# A minibinder against ribosomal protein S17e

The target is the 30S ribosomal protein S17e from Haloarcula.

Target sequence: MDADPQEIIDAGDRLLAEYPELFTEQYETNTRLVQRLVGVDSFRIRTRLTGYITRKKRTGNGTQR

Starting binder sequence: SNEEEFRENGRKILAAQKSMLNIMDDFADDLGISSKTKNALLAESKAKMQQAIEKNKDKDSPDDFLVATVGDQAETMEEFMRRVRKLHAAQ

Co-folded model of the target and the binder:
């Protein structure tokens, strides 16, 4: 699956809803978690998914720097 | 502290475990798997999840503990279906 931006958002939102307290504000931790939970073959998809999840955690906590 | 981070990540692991079991329960129901087979599958999952915690509790870093344990607890759909077939063959 080539990464349509909406498909990345939908997948990230599903993961955040399924695991409400698992993900962190740290990209490195989240990319390791995504790799273990999701069997995607594409580095580009994994990176985009992780980036979305990380941004959501950072902005959802009311902090952005 | 490091101890506080380990406790926090332990709590995250247990919450993820509950989510994974709920996902398996829903999937088994969608497939029409009997309650007997479903209960056996979930009991196996719980045992593996307990083993994953014990295996990884001595990691040096709280993040390594979290990531390794979640990874050991996670199961793909293909792995789940393989377990279903094994239980049916044993009956």
């Amino acid at each position: 699956m080539d990464a349509d931006p909406q498909e990345i958002i939908d997948a990230g939102d599903r993961l955040l809803a399924e695991y409400p307290e698992l993900f962190t504000e740290q990209y490195e931790t989240n990319t390791r978690l995504v790799q273990r939970l999701v069997g995607v073959d594409s580095f580009r998809i994994r990176t985009r998914l992780t980036g979305y999840i990380t941004r959501k955690k950072r902005t959802g906590n009311g902090t952005q720097r | 502290s490091n101890e506080e981070e380990f406790r926090e990540n332990g709590r995250k692991i247990l919450a993820a475990q509950k989510s994974m079991l709920n996902i398996m329960d829903d999937f088994a129901d969608d497939l029409g798997i009997s309650s007997k087979t479903k209960n056996a599958l979930l009991a196996e999952s719980k045992a593996k999840m307990q083993q994953a915690i014990e295996k990884n509790k001595d990691k040096d870093s709280p993040d390594d503990f979290l990531v390794a344990t979640v990874g050991d607890q996670a199961e793909t759909m293909e792995e789940f279906m393989r377990r279903v077939r094994k239980l049916h063959a044993a009956q």

Every structure and outcome described here is computed, and none comes from a binding experiment.

## Helices 3 and 1, facing the target's R36 and Y19

The first design makes the substitution A68Y in the binder's helix 3 and is predicted to bind much more weakly than the starting sequence. A68 only grazes the target's R36, and with tyrosine there the binder cannot be placed reliably on the target. Aromatic rings can stack against arginine, but this one may be too bulky for the spot. The starting sequence remains the incumbent, the best design so far, on which the next substitution is made and against which it is judged.

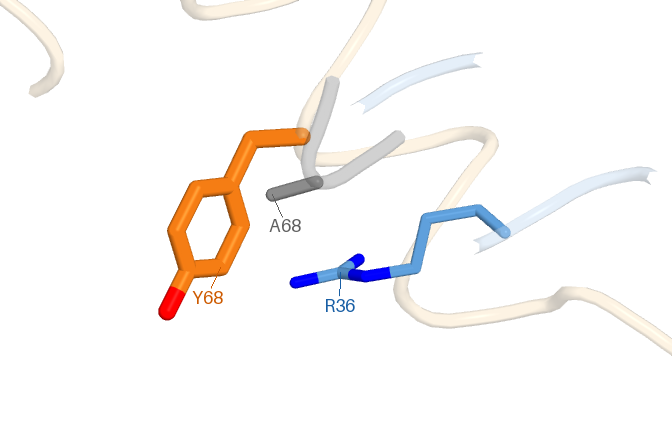
A68Y is overlaid on the earlier design's pose near the target's R36, with the old side chain gray, the new one orange and the target residue blue. Dashes in these pictures mark polar contacts in a single prediction; some don't hold up in repeat predictions, and the text doesn't count them.

M20Y, in helix 1, comes out far behind in the prediction. The binder's M20 rests against the target's Y19, whereas the variant has no dependable binding arrangement. Methionine is flexible and can mould itself to an aromatic ring, a fit that a broad, rigid tyrosine probably cannot reproduce. M20 stays.

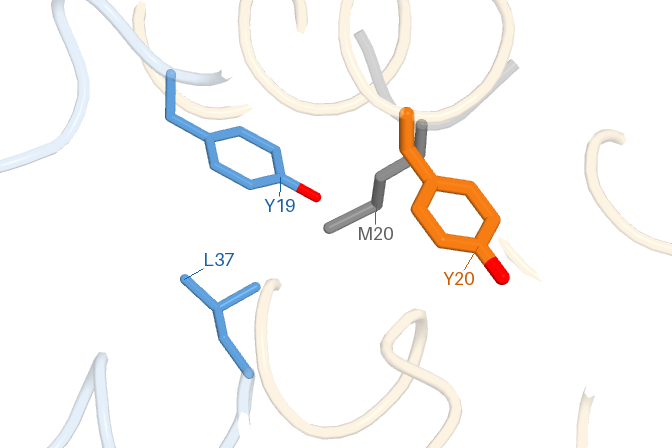
M20Y is shown with the target's Y19 and L37.

One helical turn earlier, A16I is expected to reduce affinity sharply. The binder's A16 also lies against the target's Y19, using only a methyl group. Isoleucine offers more hydrophobic surface, yet yields no convincing complex. Its branched side chain may hold helix 1 too far from the ring, and the incumbent keeps its alanine.

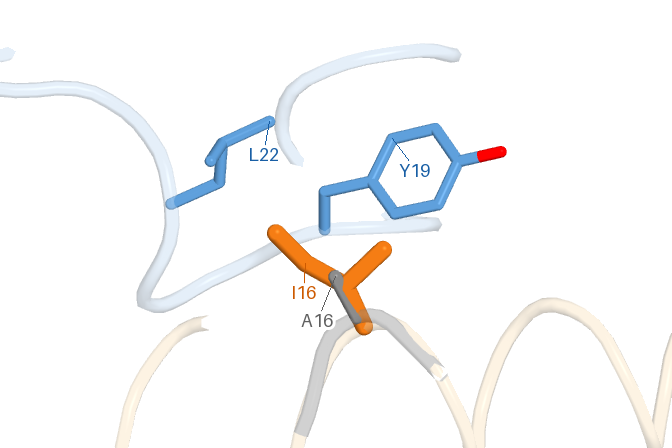
A16I appears beside the target's Y19 and L22.

With V67Q, back in helix 3, the modelled interaction gets much weaker. The binder's V67 nestles among the target's R32, L33 and R36, and its backbone forms a hydrogen bond to R36. Although arginine ends in a charge, its stem is hydrocarbon, so these residues can offer a largely nonpolar seat. Glutamine leaves the binding mode uncertain, plausibly because its polar amide suits that seat poorly, and it is not retained.

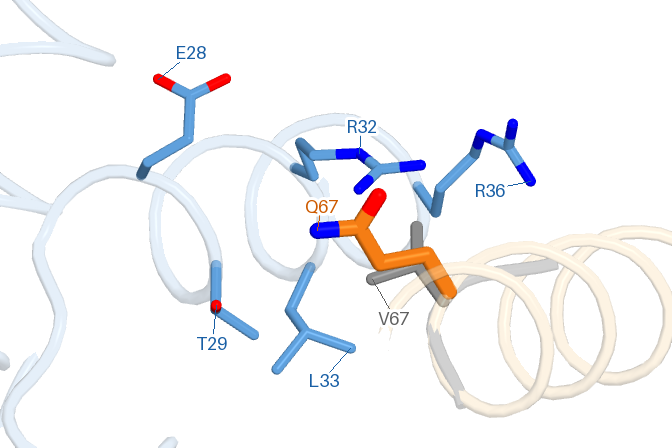
V67Q is superimposed on the earlier pose among the target's E28, T29, R32, L33 and R36.

S19W, in helix 1, ranks far worse than the incumbent and is set aside. The binder's S19 hydrogen-bonds to the backbone of the target's E18 and touches the target's Y19. A side chain as short as serine can make that bond only when the chains approach closely. Tryptophan gives no trustworthy placement, which could reflect the missing hydroxyl, the added bulk or both.

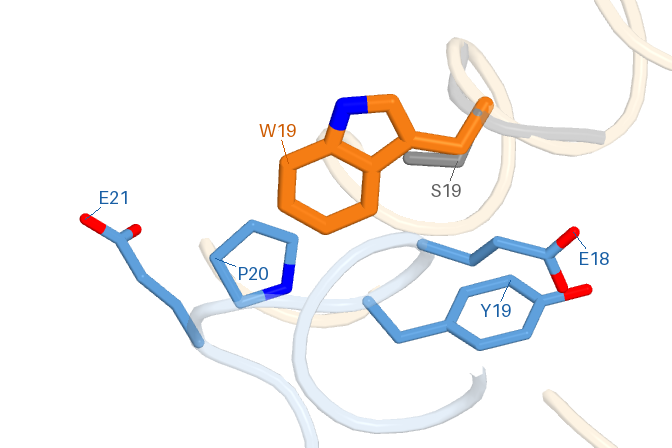
S19W is drawn with the target's E18, Y19, P20 and E21.

## Helix 3 and the target's leucine patch

The design carrying V70T is predicted to bind far more weakly. The binder's V70 sits against three target leucines, L22, L33 and L37, while the threonine variant finds no well-defined position. Threonine has nearly the shape of valine, with a hydroxyl replacing one methyl, so polarity is a likelier cause than size. A hydroxyl buried among leucine side chains gives up water and gets no hydrogen bond from them in return. Valine is kept.

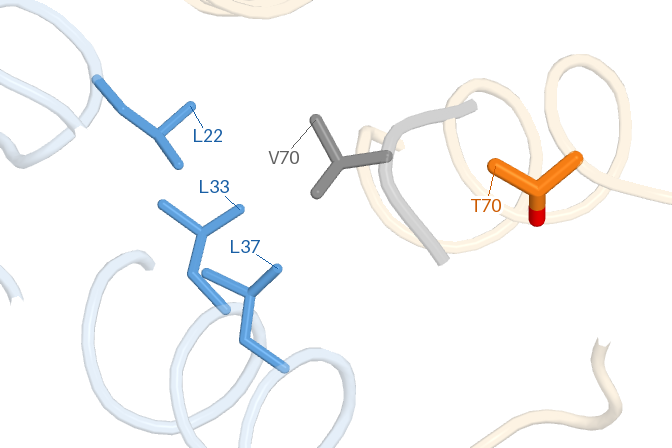
V70T is laid over the earlier pose with the target's L22, L33 and L37.

L66F, a turn earlier on the same helix, is expected to reduce affinity greatly. In the incumbent, the binder's L66 meets the target's L33; with phenylalanine, the complex is too uncertain to assign contacts. Both side chains are hydrophobic, which suggests that shape matters here as well, and that a flat ring fits less well than leucine's branched tip. The substitution is dropped.

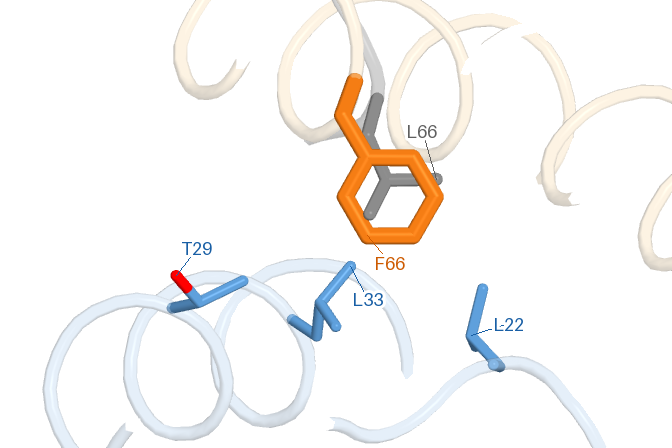
L66F is seen near the target's L22, T29 and L33.

Tyrosine at the same position, L66Y, also comes out far behind in the prediction. No reliable arrangement replaces the leucine's contact with the target's L33. Tyrosine's hydroxyl could in principle reach a polar neighbour, but it evidently does not compensate for what may be the same awkward ring. The incumbent is unchanged.

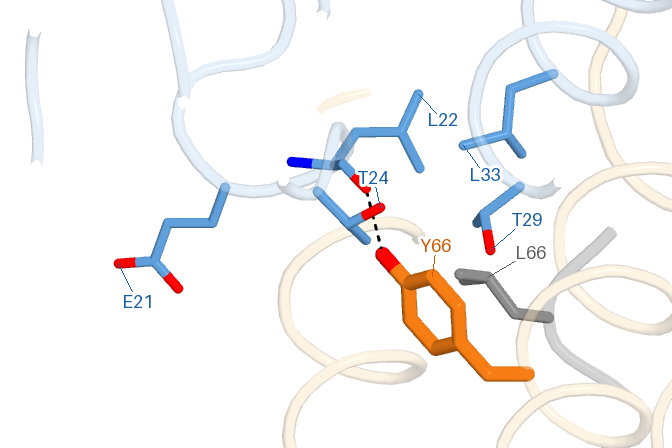
L66Y is displayed with the target's E21, L22, T24, T29 and L33.

## Helix 1 along the target's loop

M20G makes the modelled interaction much weaker. Glycine removes the side chain that lies on the target's Y19, and the binder's position becomes unclear. It also tends to destabilize helices, so lost packing and a looser helix 1 are both plausible causes. Taken with M20Y, this suggests that the site needs to be filled, and by something of suitable shape. Methionine remains.

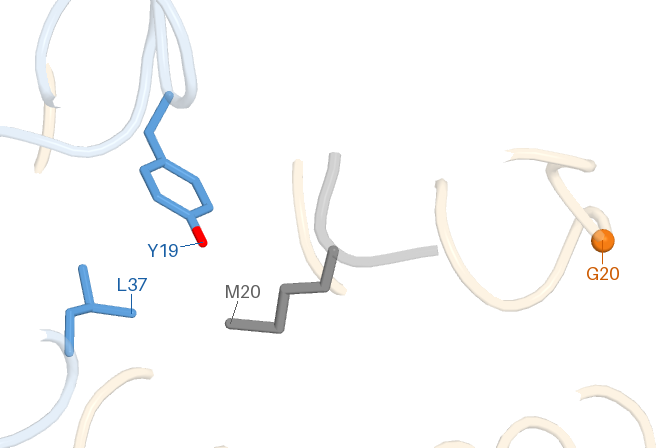
M20G is placed on the earlier pose beside the target's Y19 and L37.

The next design, K12N, ranks far worse and is discarded. The binder's K12 only brushes the target's E21, L22, F23 and T24, yet the asparagine variant has no credible docked structure. Such light contacts do not explain so large an effect. Lysine's charge near E21 or its greater tendency to form a helix may contribute.

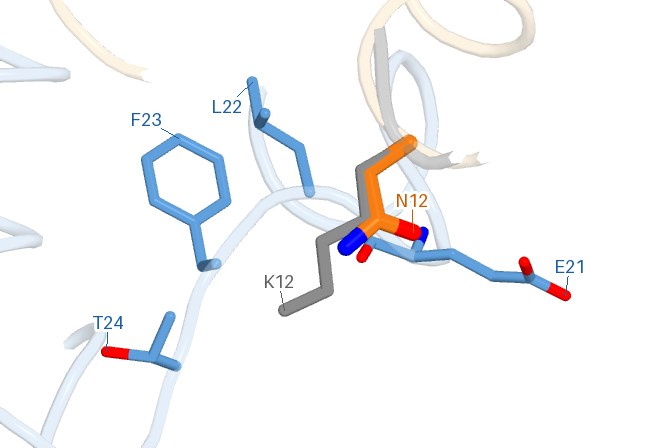
K12N is overlaid on the earlier pose along the target's E21, L22, F23 and T24.

## Helix 3 around the target's L33

V67E is predicted to bind much more weakly than the incumbent. The valine it replaces lies against the target's L33 and two arginines, R32 and R36, but the new negative charge produces no dependable complex. As with glutamine, the likely problem is a polar group in a place suited to nonpolar packing. Being near an arginine is not enough for a salt bridge, since the acid must meet its charged tip. V67 stays.

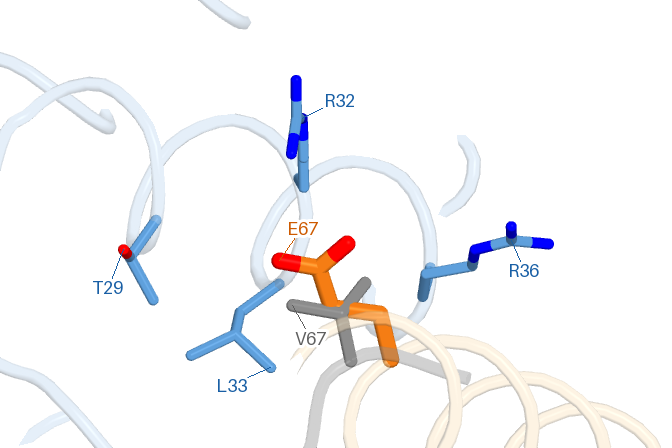
V67E is shown among the target's T29, R32, L33 and R36.

A large loss of affinity is expected from L66K, which is not carried forward. The binder's leucine touches the target's L33, while the lysine variant cannot be positioned with any certainty. Lysine probably pays a price for bringing charge onto a hydrophobic surface. Together with the two aromatic substitutions, this points to a preference for a medium-sized, nonpolar aliphatic residue.

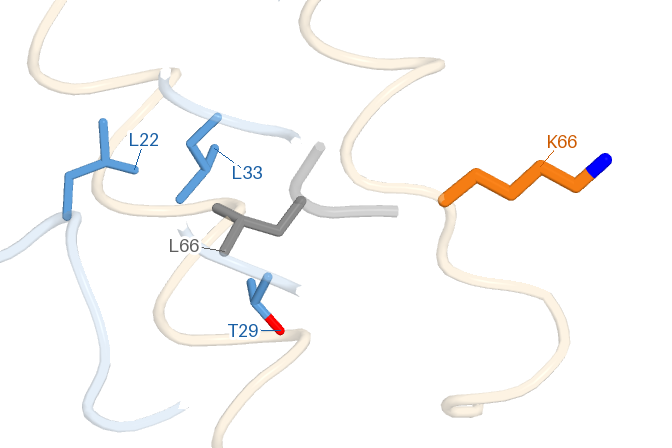
L66K is superimposed on the earlier pose near the target's L22, T29 and L33.

## Helix 1 beside the target's E18 to E21

With S19L, the design falls far behind in the prediction. Leucine cannot make serine's side-chain hydrogen bond to the backbone of the target's E18, and no clear binding mode emerges to show it packing against Y19 instead. Leucine and tryptophan both add bulk and remove the hydroxyl, so these designs cannot separate the two effects. The incumbent retains S19.

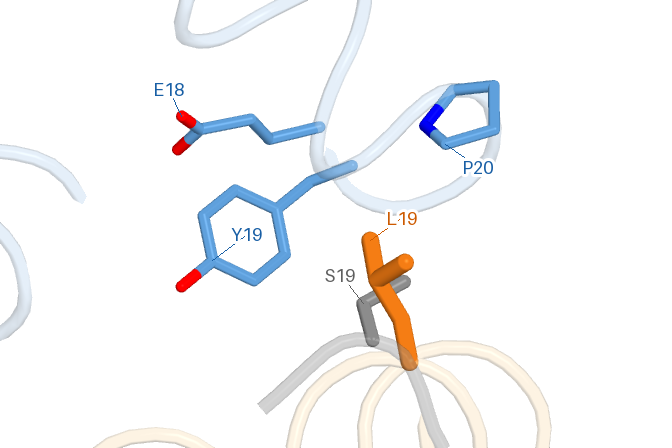
S19L appears with the target's E18, Y19 and P20.

R11P is expected to enhance affinity, and this design becomes the incumbent. The binder's R11 forms a salt bridge with the target's E21, whereas proline makes no persistent contact with the target. The gains appear on helix 3, where the binder's D63 now presses against the target's T29 and its D72 forms a salt bridge with the target's R36.

Proline lacks a backbone amide hydrogen and often bends or breaks a helix, so the local chemistry does not account for this result. One possibility is that a change in helix 1 lets helix 3 settle more favorably, outweighing the lost salt bridge.

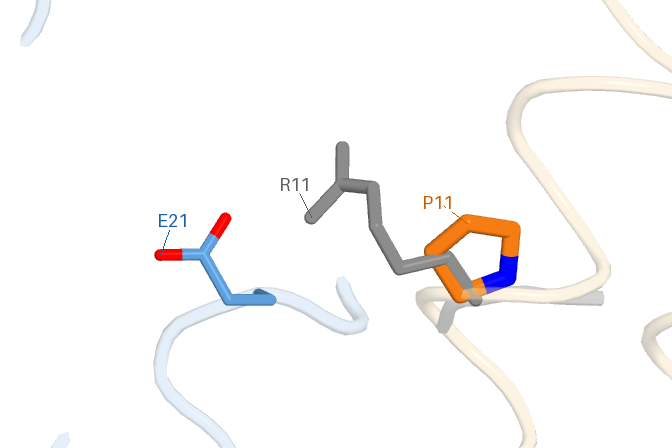
R11P is drawn with the target's E21.

Added to the R11P incumbent, M20K ranks far worse. Methionine's contact with the target's Y19 gives way to a complex too uncertain to interpret. Lysine is similarly long and flexible, so its charge is the likely difficulty, even though cations can interact well with aromatic rings. All three replacements at this position fit a need for a pliable, nonpolar side chain. The incumbent keeps R11P alone.

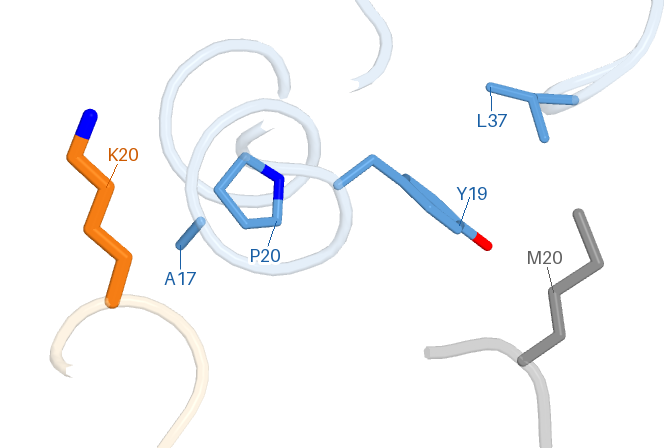
M20K is laid over the earlier pose with the target's A17, Y19, P20 and L37.

## Helix 3 and the target's R32 and R36

With A68D, the binder is predicted to bind more tightly than the incumbent, and the substitution is kept alongside R11P. Where alanine scarcely reaches the target's R36, aspartate forms salt bridges with both R32 and R36. Elsewhere, the binder's L66 loses its contact with the target's L33, a cost the new pairings appear to outweigh.

A short acid seems to suit this position in a way that bulky, neutral tyrosine does not. The contrast with V67E is also useful. Consecutive helix residues point about 100 degrees apart, so position 67 can face a nonpolar surface while position 68 reaches the arginines' charged tips.

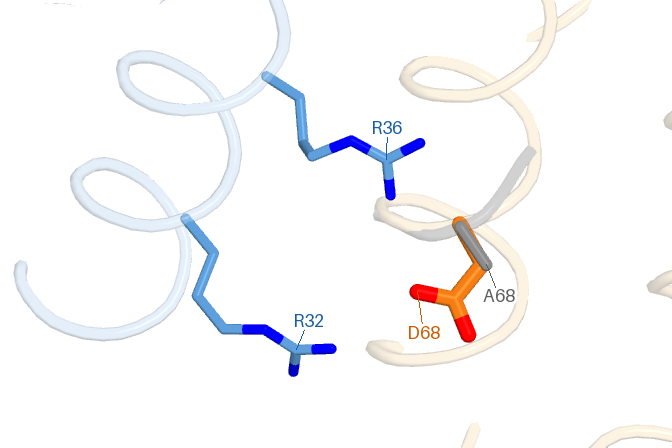
A68D is shown with the target's R32 and R36.

## The interface as a whole

The best design overall is R11P+A68D, which ranks far better than the starting binder in the prediction.

Final sequence: SNEEEFRENGPKILAAQKSMLNIMDDFADDLGISSKTKNALLAESKAKMQQAIEKNKDKDSPDDFLVDTVGDQAETMEEFMRRVRKLHAAQ

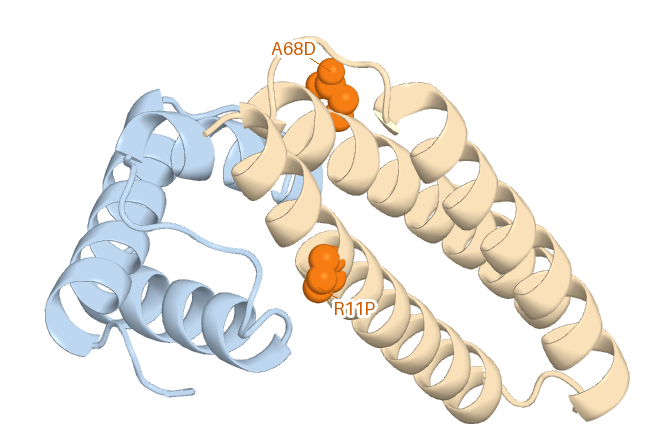
The whole final complex has the target in pale blue and the binder in pale orange, with the side chains changed by R11P+A68D as orange spheres.

The predictions favor a binder whose helix 3 brings modestly sized aliphatic side chains to the target's leucine patch. In the final model, the binder's V70 contacts L22, L33 and L37, its V67 lies against R32 and L33, and its L66 rests on L22. Polar or charged replacements are disfavored at these three positions, as are aromatic rings at position 66.

Around that core, the predictions favor acidic side chains. The binder's D64 pairs with the target's R32, its D72 and E75 pair with R36, and its D68 reaches both, in a position where tyrosine is best avoided. The binder's D63 hydrogen-bonds to and packs against the target's T29, while the backbone of its G71 hydrogen-bonds to R36.

On helix 1, the modelled interface rests on a small, hydrogen-bonding S19 beside the backbone of the target's E18, a flexible, nonpolar M20 against the target's Y19, and I23 against E18. The predictions argue against bulky residues at binder positions 16 and 19, against tyrosine, glycine or lysine at 20, and against asparagine at 12. They prefer proline to arginine at 11, even at the cost of a salt bridge. Above all, they favor keeping the close nonpolar fit intact and placing negative charge at its edge, where the tips of the target's arginines can reach it.